# A nanobody against a HAD family hydrolase, mutation by mutation

The target is a HAD family hydrolase from Betaproteobacteria, possibly one domain of a larger protein: MATVLKPIRAVVFDVYGTLAEIRDRRAPFKRLLRYAEEQGRKPQADDAALVMAQRGGLPEVAARLGVSLPEALYQLLEADLQAELSSIRLFDDVNGTLATLRDRGLKLALCSNLAEPYAAPIVAQLDRPLDCYAWSFNVGAIKPDPRIYAYVVQQLGCAAEEALFVGDSVEADFAGPTRIGMQARLIERGKPQALQVMTEGLTG

The starting binder is a nanobody (VHH) of 116 residues: EVQLVESGGGLVQAGGSLRLFCAASGFTVSDYKMAWLRQAPGKRREWVALISTKGEIAYADSVKDRFTISRDNAKNTVSLQMNSLKPEDTAIYFCARMDAGEFRLWGQGTQVTVSS

Structure prediction before any mutation:
């Protein structure tokens, strides 16, 4: 049977670079990884998963890296983390677009690669709760691992072909979802009405 | 005035190689996400390779490790190096520009035929 594209019943959004930005970037987790390298730890291919596919903040990641943080360094990195978290802002078009999609009966989800501390500031700025939050640290997988997309479509109760993934990363937000049968669109932040354009024509 | 023109297609034996070229006019290729797509007889058009404005690259699983997309900003071109070609790669290949998250601007396509 030739597969005709199914009507979209759910929209899954990437977060950072798509719905939100960090306005005061300090990169505390990257600095922690660099510190671990300076202490003799060799960078590993799965370091992104070590940071983002398990719960925890700076102390928990440091323990997983096998390093002890001097108290002064820990305080510096924690201050940088708090500065980043305080600077997180949703783009202006986010809550309005989500409201419009919900009024059309679409299910809404987030799917994000992030360390655990970065989730709460996003949720706090949403006008209403969404149907699913696929946080990499909770699912135990980071995009483009197919397990995170499978989790999202399972939680939404729809077929993969009925879900549209919207994000800004070629591999994580286009190629990855497409491989499991989702539809995908790559957002261009910096253009007017960027999020509305991505969801144009969706009726539920 | 905005235009994409593909070239470099042809007939090649299985296991061979071809390089496709896409010349853009009326816009700068590095300002847009650019892609190669293909349409085999009786099949839907499918994306093959994509390159972002920042140089991030992704490939469809069917061509990964055999095809390489690249961008030449000085010549304002995008190219697709296709190695280890299989009869299943037979298709019309299109260069496309992504607008608003979708592939909206296309070239005329170039035929690639891979004989067994």
């Amino acid at each position: 049977m030739a597969t005709v594209l199914k009507p979209i019943r759910a929209v899954v959004f990437d977060v950072y670079g798509t719905l939100a930005e960090i306005r005061d970037r300090r990169a505390p987790f990257k600095r922690l990884l660099r510190y671990a390298e300076e202490q003799g730890r060799k960078p590993q291919a799965d370091d992104a998963a070590l940071v983002m596919a398990q719960r925890g903040g700076l102390p928990e990641v440091a323990a997983r890296l096998g390093v002890s943080l001097p108290e002064a360094l820990y305080q510096l990195l924690e201050a940088d983390l708090q500065a980043e978290l305080s600077s997180i802002r949703l783009f202006d078009d986010v809550n309005g677009t989500l409201a419009t999609l919900r009024d059309r009966g679409l299910k809404l989800a987030l799917c994000s690669n992030l360390a655990e501390p970065y989730a709460a500031p996003i949720v706090a700025q949403l006008d209403r709760p969404l149907d699913c939050y696929a946080w990499s640290f909770n699912v135990g997988a980071i995009k483009p691992d197919p397990r995170i997309y499978a989790y999202v479509v399972q939680q939404l109760g729809c077929a993969a072909e009925e879900a549209l993934f919207v994000g800004d990363s070629v591999e994580a937000d286009f190629a990855g979802p497409t491989r499991i049968g989702m539809q995908a669109r790559l957002i261009e932040r910096g253009k007017p009405q960027a999020l509305q354009v991505m969801t144009e024509g969706l009726t539920g | 005035e905005v235009q994409l023109v593909e070239s470099g297609g042809g007939l090649v034996q299985a296991g061979g190689s071809l390089r496709l070229f896409c010349a853009a006019s009326g816009f700068t290729v590095s300002d847009y996400k650019m892609a190669w797509l293909r349409q085999a007889p009786g099949k839907r058009r499918e994306w093959v390779a994509l390159i972002s404005t920042k140089g991030e690259i992704a490939y469809a699983d069917s061509v990964k490790d055999r095809f390489t997309i690249s961008r030449d900003n000085a010549k304002n071109t995008v190219s697709l190096q296709m190695n280890s070609l299989k009869p299943e790669d037979t298709a019309i290949y299109f260069c496309a520009r992504m607008d608003a998250g979708e592939f909206r601007l296309w070239g005329q396509g170039t035929q690639v035929t891979v004989s067994s």

Residues are numbered sequentially along each chain, without an antibody numbering scheme. All the complexes here are computed models, and every outcome is a prediction drawn from them rather than a measurement.

## The site

The nanobody sits near the target's C-terminus. There, a loop running from Asp168 to Ala172 leads into a helix bearing Phe174, Ala175, Thr178 and Arg179. A strand spans Ala184 to Ile187, followed by Glu188 and Lys191 in a loop and Val197 and Met198 in another helix.

At the start, the binder's framework Trp47 lies against the target's Phe174 and Ala175, while its Asp61 and the backbone of Tyr59 engage Arg179. In CDR2, Leu50 and Ala58 cover the target's Val170, with Leu50 also reaching Phe174 and Leu186. Lys33 of CDR1 and Met98 of CDR3 meet Leu186 too. Further along CDR3, Glu102 forms a salt bridge with the target's Arg185, and Phe103 rests on Phe174.

Each step is compared with the baseline, the best design up to that point.

## Step 1: E56G

E56G, in CDR2, is predicted to impair binding. The binder's Glu56 lightly touches the target's Asp168, Ser169 and Val170, whereas glycine keeps only a faint contact with Val170. Removing the side chain may cost a loose polar fit against this loop, and glycine may also make CDR2 more flexible.

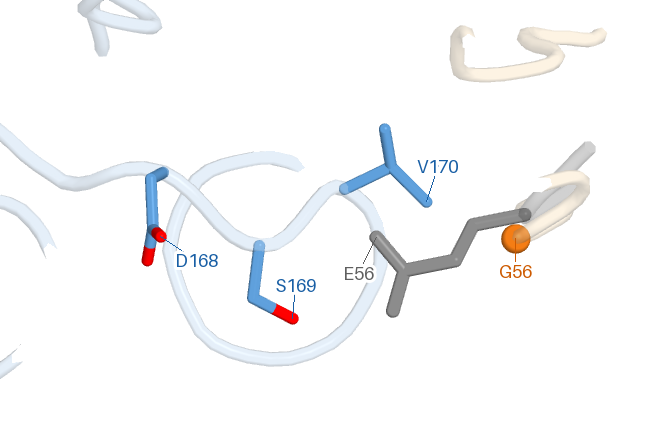
E56G beside the target's Asp168, Ser169 and Val170, with the old side chain in gray, the new one in orange and target residues in blue. Dashes in these pictures mark polar contacts in a single prediction; the text follows the consensus of the predictions, so the two can differ.

## Step 2: S52W and F103V

Together, S52W in CDR2 and F103V in CDR3 are predicted to weaken binding severely. In the baseline, Ser52 grazes the target's Val170 and Phe103 lies against Phe174. The variant has no reliable docked position. Tryptophan might crowd the loop and valine might leave a gap, but this step cannot separate the two.

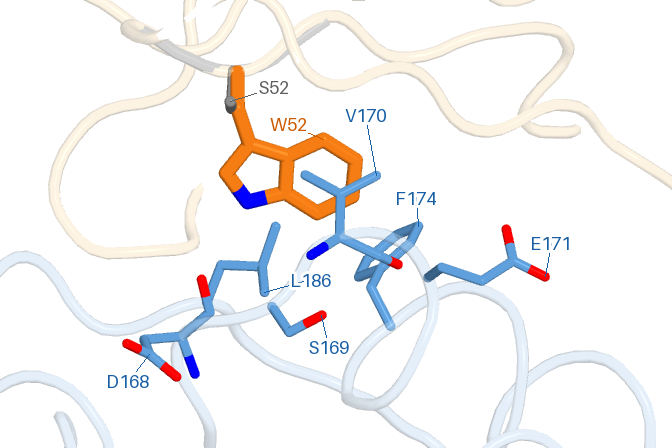
S52W, with the variant laid onto the earlier design's pose, near the target's Asp168 to Glu171, Phe174 and Leu186.

## Step 3: E56F and E102Q

The pairing of E56F and E102Q is predicted to be harmful. Phe56 only brushes the target's Val170 and no longer reaches Asp168 or Ser169. Gln102 still rests on the target's Arg185 but, being neutral, cannot form the salt bridge. Either loss could contribute.

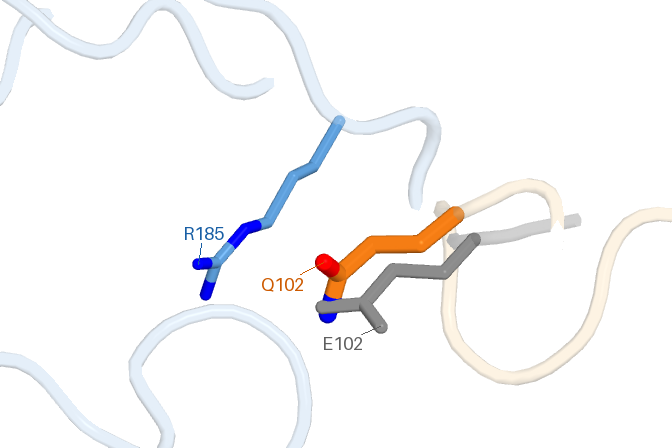
E102Q next to the target's Arg185.

## Step 4: E56L

E56L is predicted to impair binding sharply. Glutamate's light contacts with the target's Asp168 to Val170 give way to a complex that cannot be modeled with confidence. Although Val170 is hydrophobic, its neighbors are polar, and leucine probably suits them poorly because its side chain cannot hydrogen-bond.

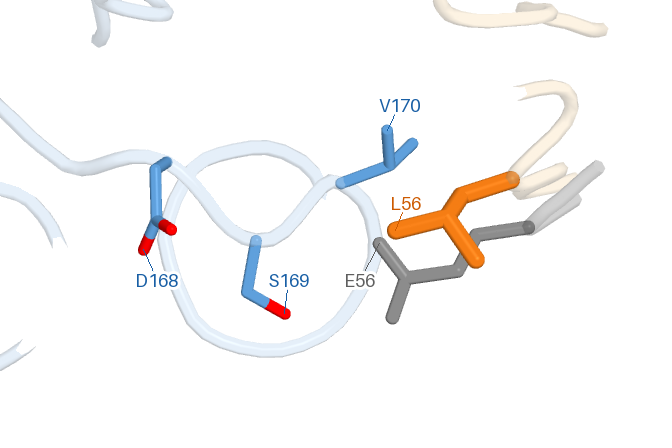
E56L beside the target's Asp168, Ser169 and Val170.

## Step 5: S52A

Binding is predicted to weaken with S52A. Alanine skims the target's Val170 just as serine does, and the binder's Glu56 even gains a hydrogen bond to the Val170 backbone. These contacts do not explain the decline, though the serine hydroxyl might help shape CDR2.

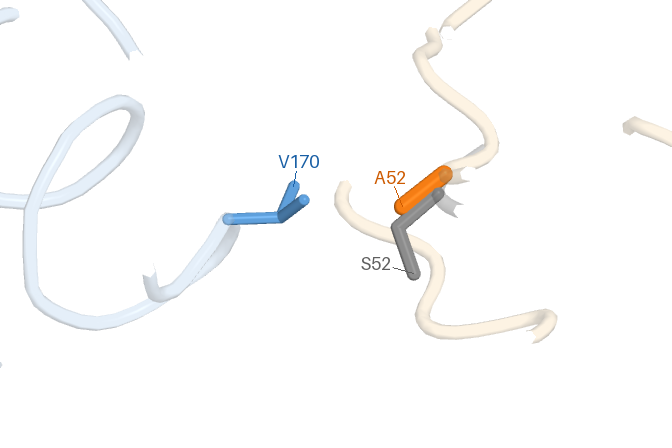
S52A near the target's Val170.

## Step 6: F103V

On its own, F103V is predicted to be very harmful. The baseline has the binder's Phe103 against the target's Phe174, and with valine there is no dependable pose. A short, branched side chain may neither replace the ring nor let CDR3 compensate. This mutation could account for step 2, leaving the effect of S52W unknown.

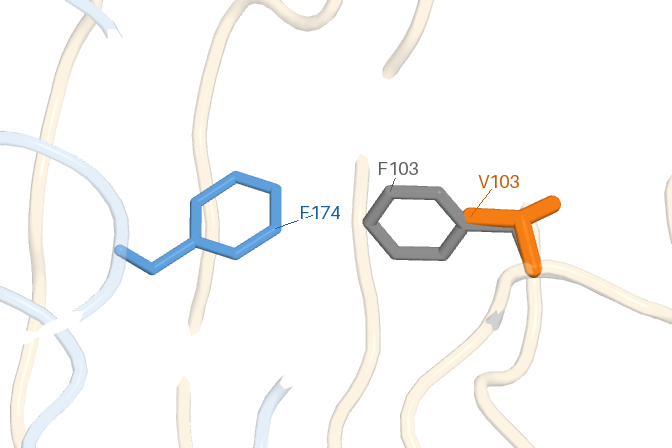
F103V next to the target's Phe174.

## Step 7: E56Y

E56Y is predicted to weaken binding greatly. The light touch of Glu56 on the target's loop is replaced by an uncertain placement of the whole binder. Tyrosine can hydrogen-bond, but its bulky, rigid ring seems a poor substitute for a flexible arm ending in a carboxylate.

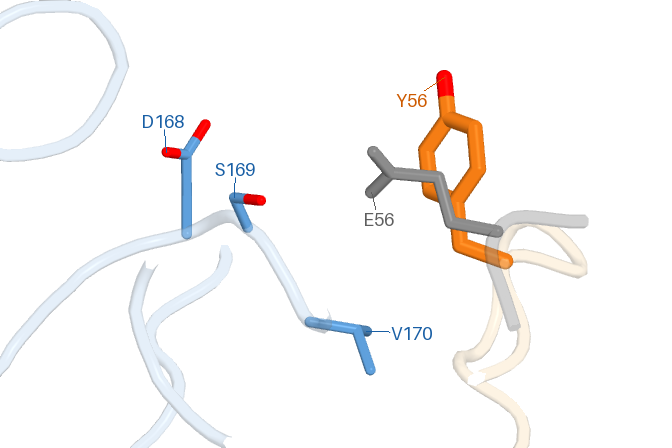
E56Y beside the target's Asp168, Ser169 and Val170.

## Step 8: E56Q and G101D

Combining E56Q with G101D is predicted to impair binding severely, and no trustworthy pose emerges. Glutamine keeps the shape of Glu56 but removes its charge. In CDR3, Gly101 lies lightly against the target's Ala184, Arg185, Leu186 and Met198, where an aspartate may lack room. Neither mutation can be singled out.

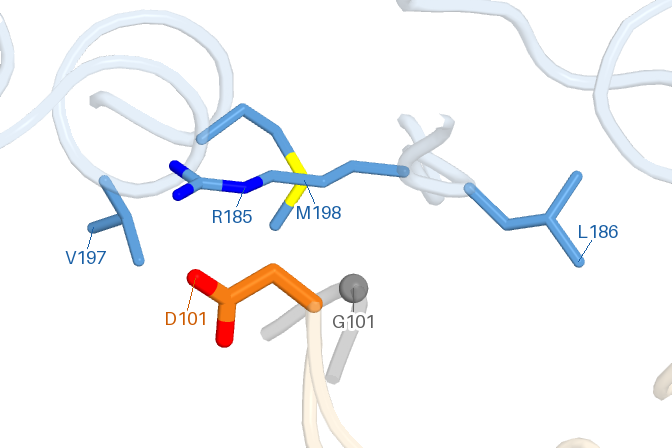
G101D near the target's Arg185, Leu186, Val197 and Met198.

## Step 9: I57Y and E102L

I57Y and E102L together are predicted to be harmful. In CDR2, Ile57 grazes the target's Val170 and Glu171, while tyrosine grazes only Val170. Leu102 gives up the salt bridge and makes just a glancing contact with the target's Arg185. Both positions lose contact, so the cause stays open.

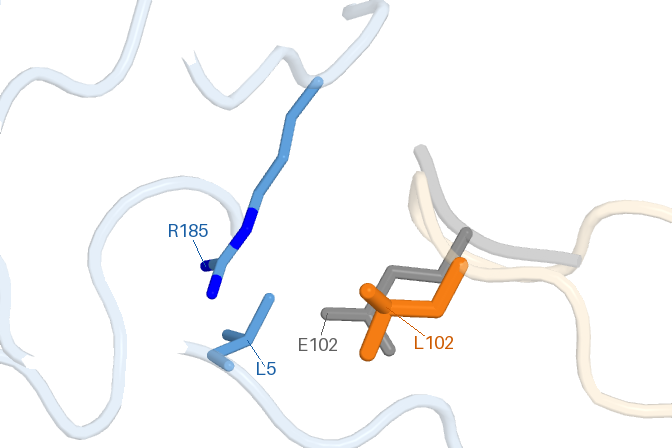
E102L with the target's Leu5 and Arg185.

## Step 10: Y32V and A58S

A large loss of binding is predicted for Y32V with A58S. In the baseline, Tyr32 of CDR1 just reaches the target's Lys191, and Ala58 sits on Val170. The variant cannot be placed reliably. Serine may bring an unwelcome hydroxyl to a hydrophobic contact, or losing the tyrosine ring may unsettle CDR1.

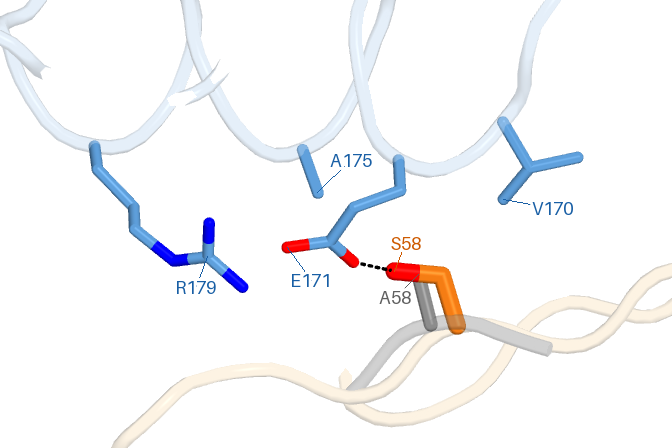
A58S among the target's Val170, Glu171, Ala175 and Arg179.

## Step 11: F103P

F103P is predicted to be harmless, with binding about unchanged, and the baseline stays. Proline makes no consistent target contact, but the binder's Met98 switches from the target's Leu186 to Phe174, the ring that Phe103 had covered. The binder also gains hydrogen bonds from Trp47 to Thr178 and between the backbones of Gly101 and Leu186. This rearrangement plausibly offsets the lost ring in a way that valine does not allow.

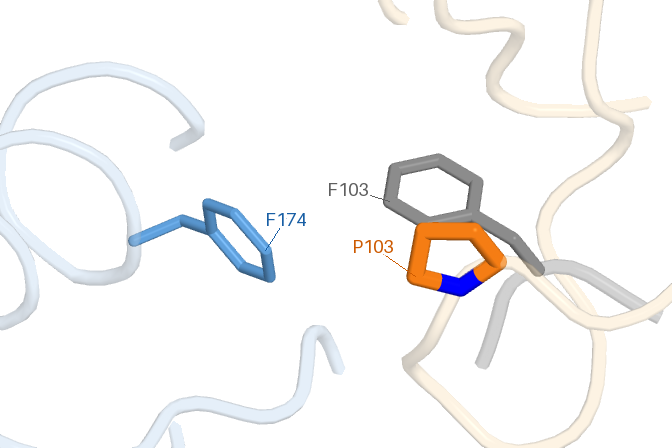
F103P next to the target's Phe174.

## Step 12: M98L

M98L, in CDR3, is predicted to improve binding and becomes part of the baseline. Leucine rests on the target's Leu186, as methionine does, so the new contacts appear elsewhere. The binder's Tyr32 settles against Lys191, its Lys33 reaches Val170, and its Glu56 hydrogen-bonds to Ser169. A less flexible hydrophobic side chain may seat the nanobody better, bringing the other CDRs closer.

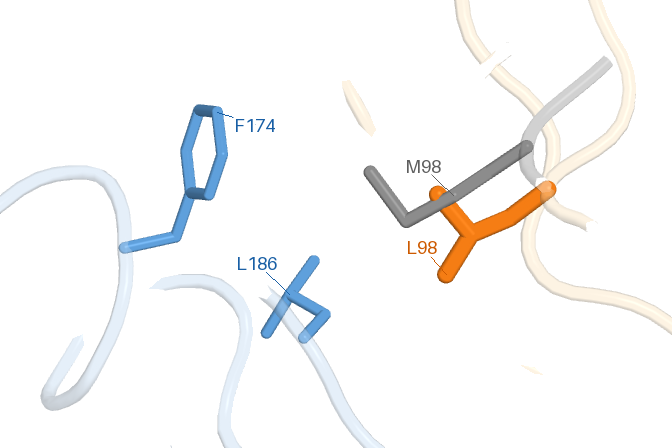
M98L near the target's Phe174 and Leu186.

## Step 13: K33Y and A100K

K33Y with A100K is predicted to strengthen binding, and both are carried forward. In the baseline, Lys33 contacts the target's Val170 and Leu186 and forms a salt bridge with Glu188. Tyrosine gives up that bridge, but lies against all three residues and hydrogen-bonds to the backbone of Asp168. A ring tipped with a hydroxyl suits a hydrophobic patch with a polar rim.

Ala100 only skims the target's Gln193, Val197 and Met198, whereas Lys100 rests on Val197, probably through its hydrocarbon stem. Elsewhere, the binder's Trp47 gains a hydrogen bond to Thr178 and its Phe103 reaches Leu186, while its Asp61 packs less closely against Arg179. The gain belongs to the pair, since neither mutation is tested alone.

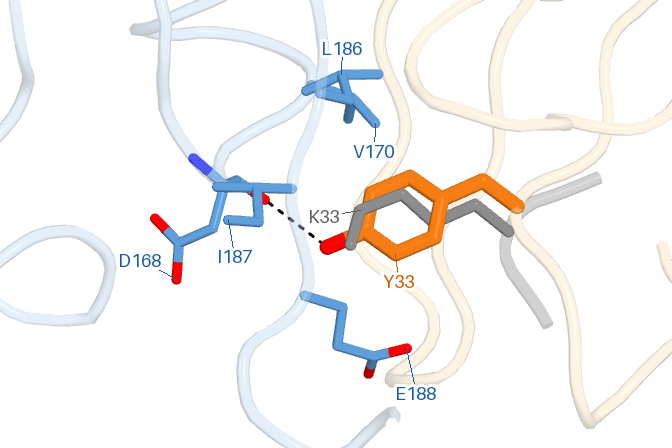
K33Y among the target's Asp168, Val170, Leu186, Ile187 and Glu188.

## Step 14: L50M

L50M is predicted to leave binding essentially unchanged and is not kept. Both side chains cover the target's Val170 and Phe174. The binder gains packing of Tyr33 on Asp168 and of Asp61 on Arg179, but loses the Trp47 bond to Thr178 and the Phe103 contact with Phe174. These shifts appear to cancel.

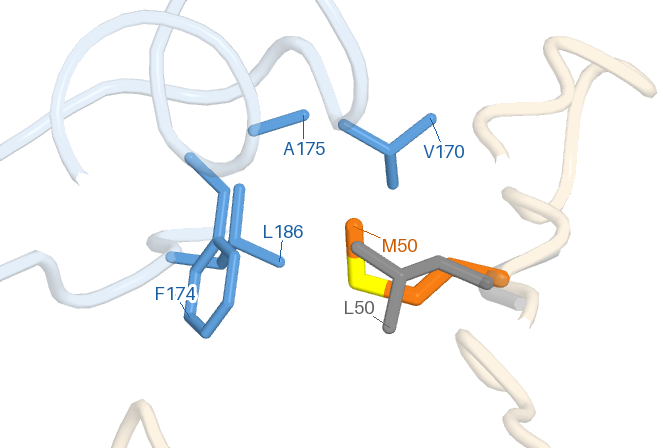
L50M among the target's Val170, Phe174, Ala175 and Leu186.

## Step 15: E56R

E56R is predicted to be strongly harmful. In this baseline, Glu56 nestles against the target's loop, hydrogen-bonding to Ser169 and to the backbone of Val170 and Glu171. Arginine retains only a faint contact with Val170, and added packing of the binder's Glu102 on Arg185 does not compensate.

The nearby Asp168 and Glu171 might seem to invite a positive charge. However, backbone NH groups need an acceptor, which glutamate supplies and arginine's side chain does not. A carboxylate's fit to this loop could explain why every replacement at position 56 fares worse.

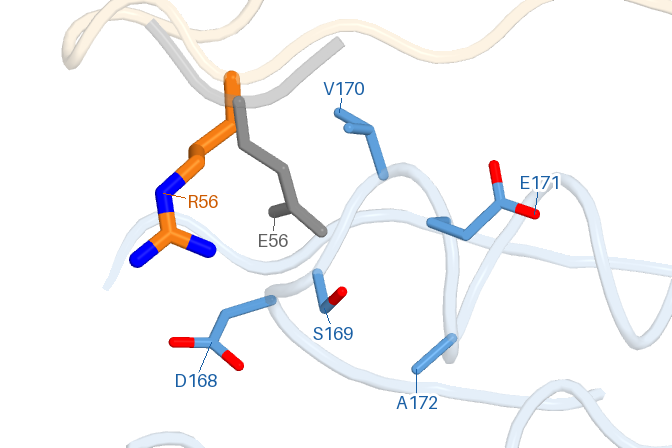
E56R beside the target's loop from Asp168 to Ala172.

## Step 16: E102L

E102L alone is predicted to be helpful and joins the baseline. The salt bridge to the target's Arg185 is exchanged for leucine packing against that residue. An exposed salt bridge often contributes little because water competes for both charges, while arginine's stem offers a nonpolar surface.

The same mutation belongs to the unfavorable pair in step 9, where leucine hardly reaches Arg185. The difference may lie in I57Y or in the mutations adopted since.

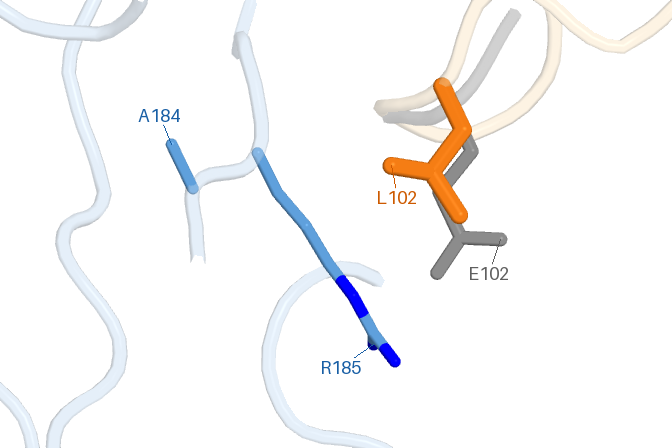
E102L next to the target's Ala184 and Arg185.

## Step 17: D31H

D31H, in CDR1, is predicted to make no real difference and is not adopted. Aspartate and histidine both hydrogen-bond to the target's Lys191 through their backbone, which probably explains why the side chain matters little.

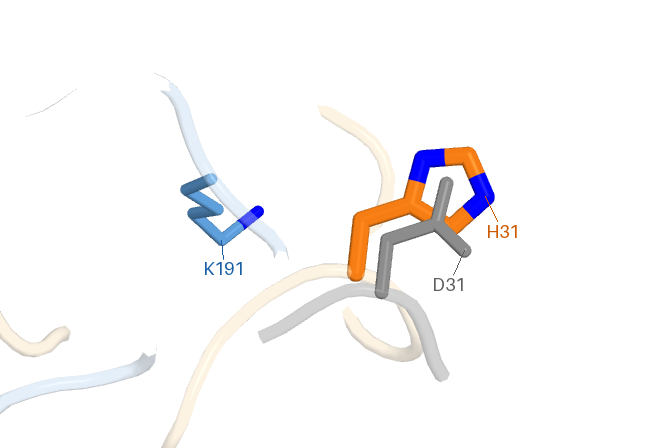
D31H near the target's Lys191.

## The resulting design

The best design carries K33Y, M98L, A100K and E102L. It is predicted to bind far better than the starting nanobody, and its interface is modeled with confidence.

Its sequence is: EVQLVESGGGLVQAGGSLRLFCAASGFTVSDYYMAWLRQAPGKRREWVALISTKGEIAYADSVKDRFTISRDNAKNTVSLQMNSLKPEDTAIYFCARLDKGLFRLWGQGTQVTVSS

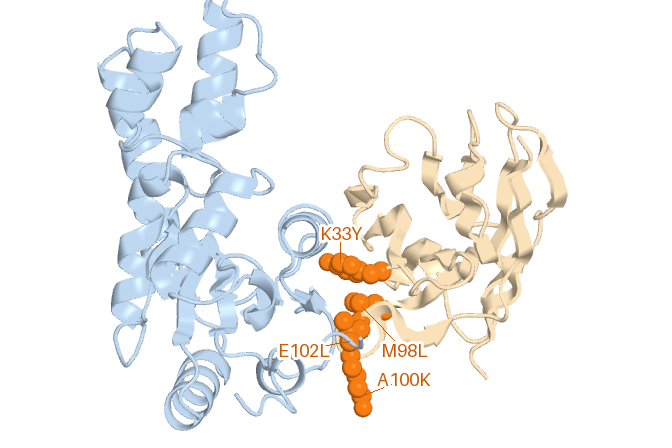
The whole final complex, with the target in pale blue, the binder in pale orange and side chains that differ from the start as orange spheres.

## What this target wants from a binder

The predictions favor hydrophobic coverage of the target's Val170, Phe174 and Leu186, supplied by the binder's Tyr33, Trp47, Leu50, Ala58, Leu98 and Phe103. Leucine is preferred to methionine at 98, while either serves at 50. At the edge, they favor leucine at 102 against Arg185, at least in the later baseline, and Tyr33 paired with Lys100, which reaches Val197.

Polar contacts surround this core. The clearest preference is for glutamate at binder position 56, bonding to the target's Ser169 and the adjoining backbone. The binder's Tyr59 backbone and Asp61 hold Arg179, and its Trp47 bonds to Thr178. Gly101 pairs with the backbone of Leu186, while position 31 and Tyr32 meet Lys191.

The models argue against replacing Glu56 with glycine, leucine, tyrosine or arginine, against alanine at 52, and against valine at 103, although proline is tolerated there. S52W, E56F, E56Q, G101D, I57Y, Y32V, A58S and E102Q appear only in unfavorable pairs, so they call for caution but remain untested individually.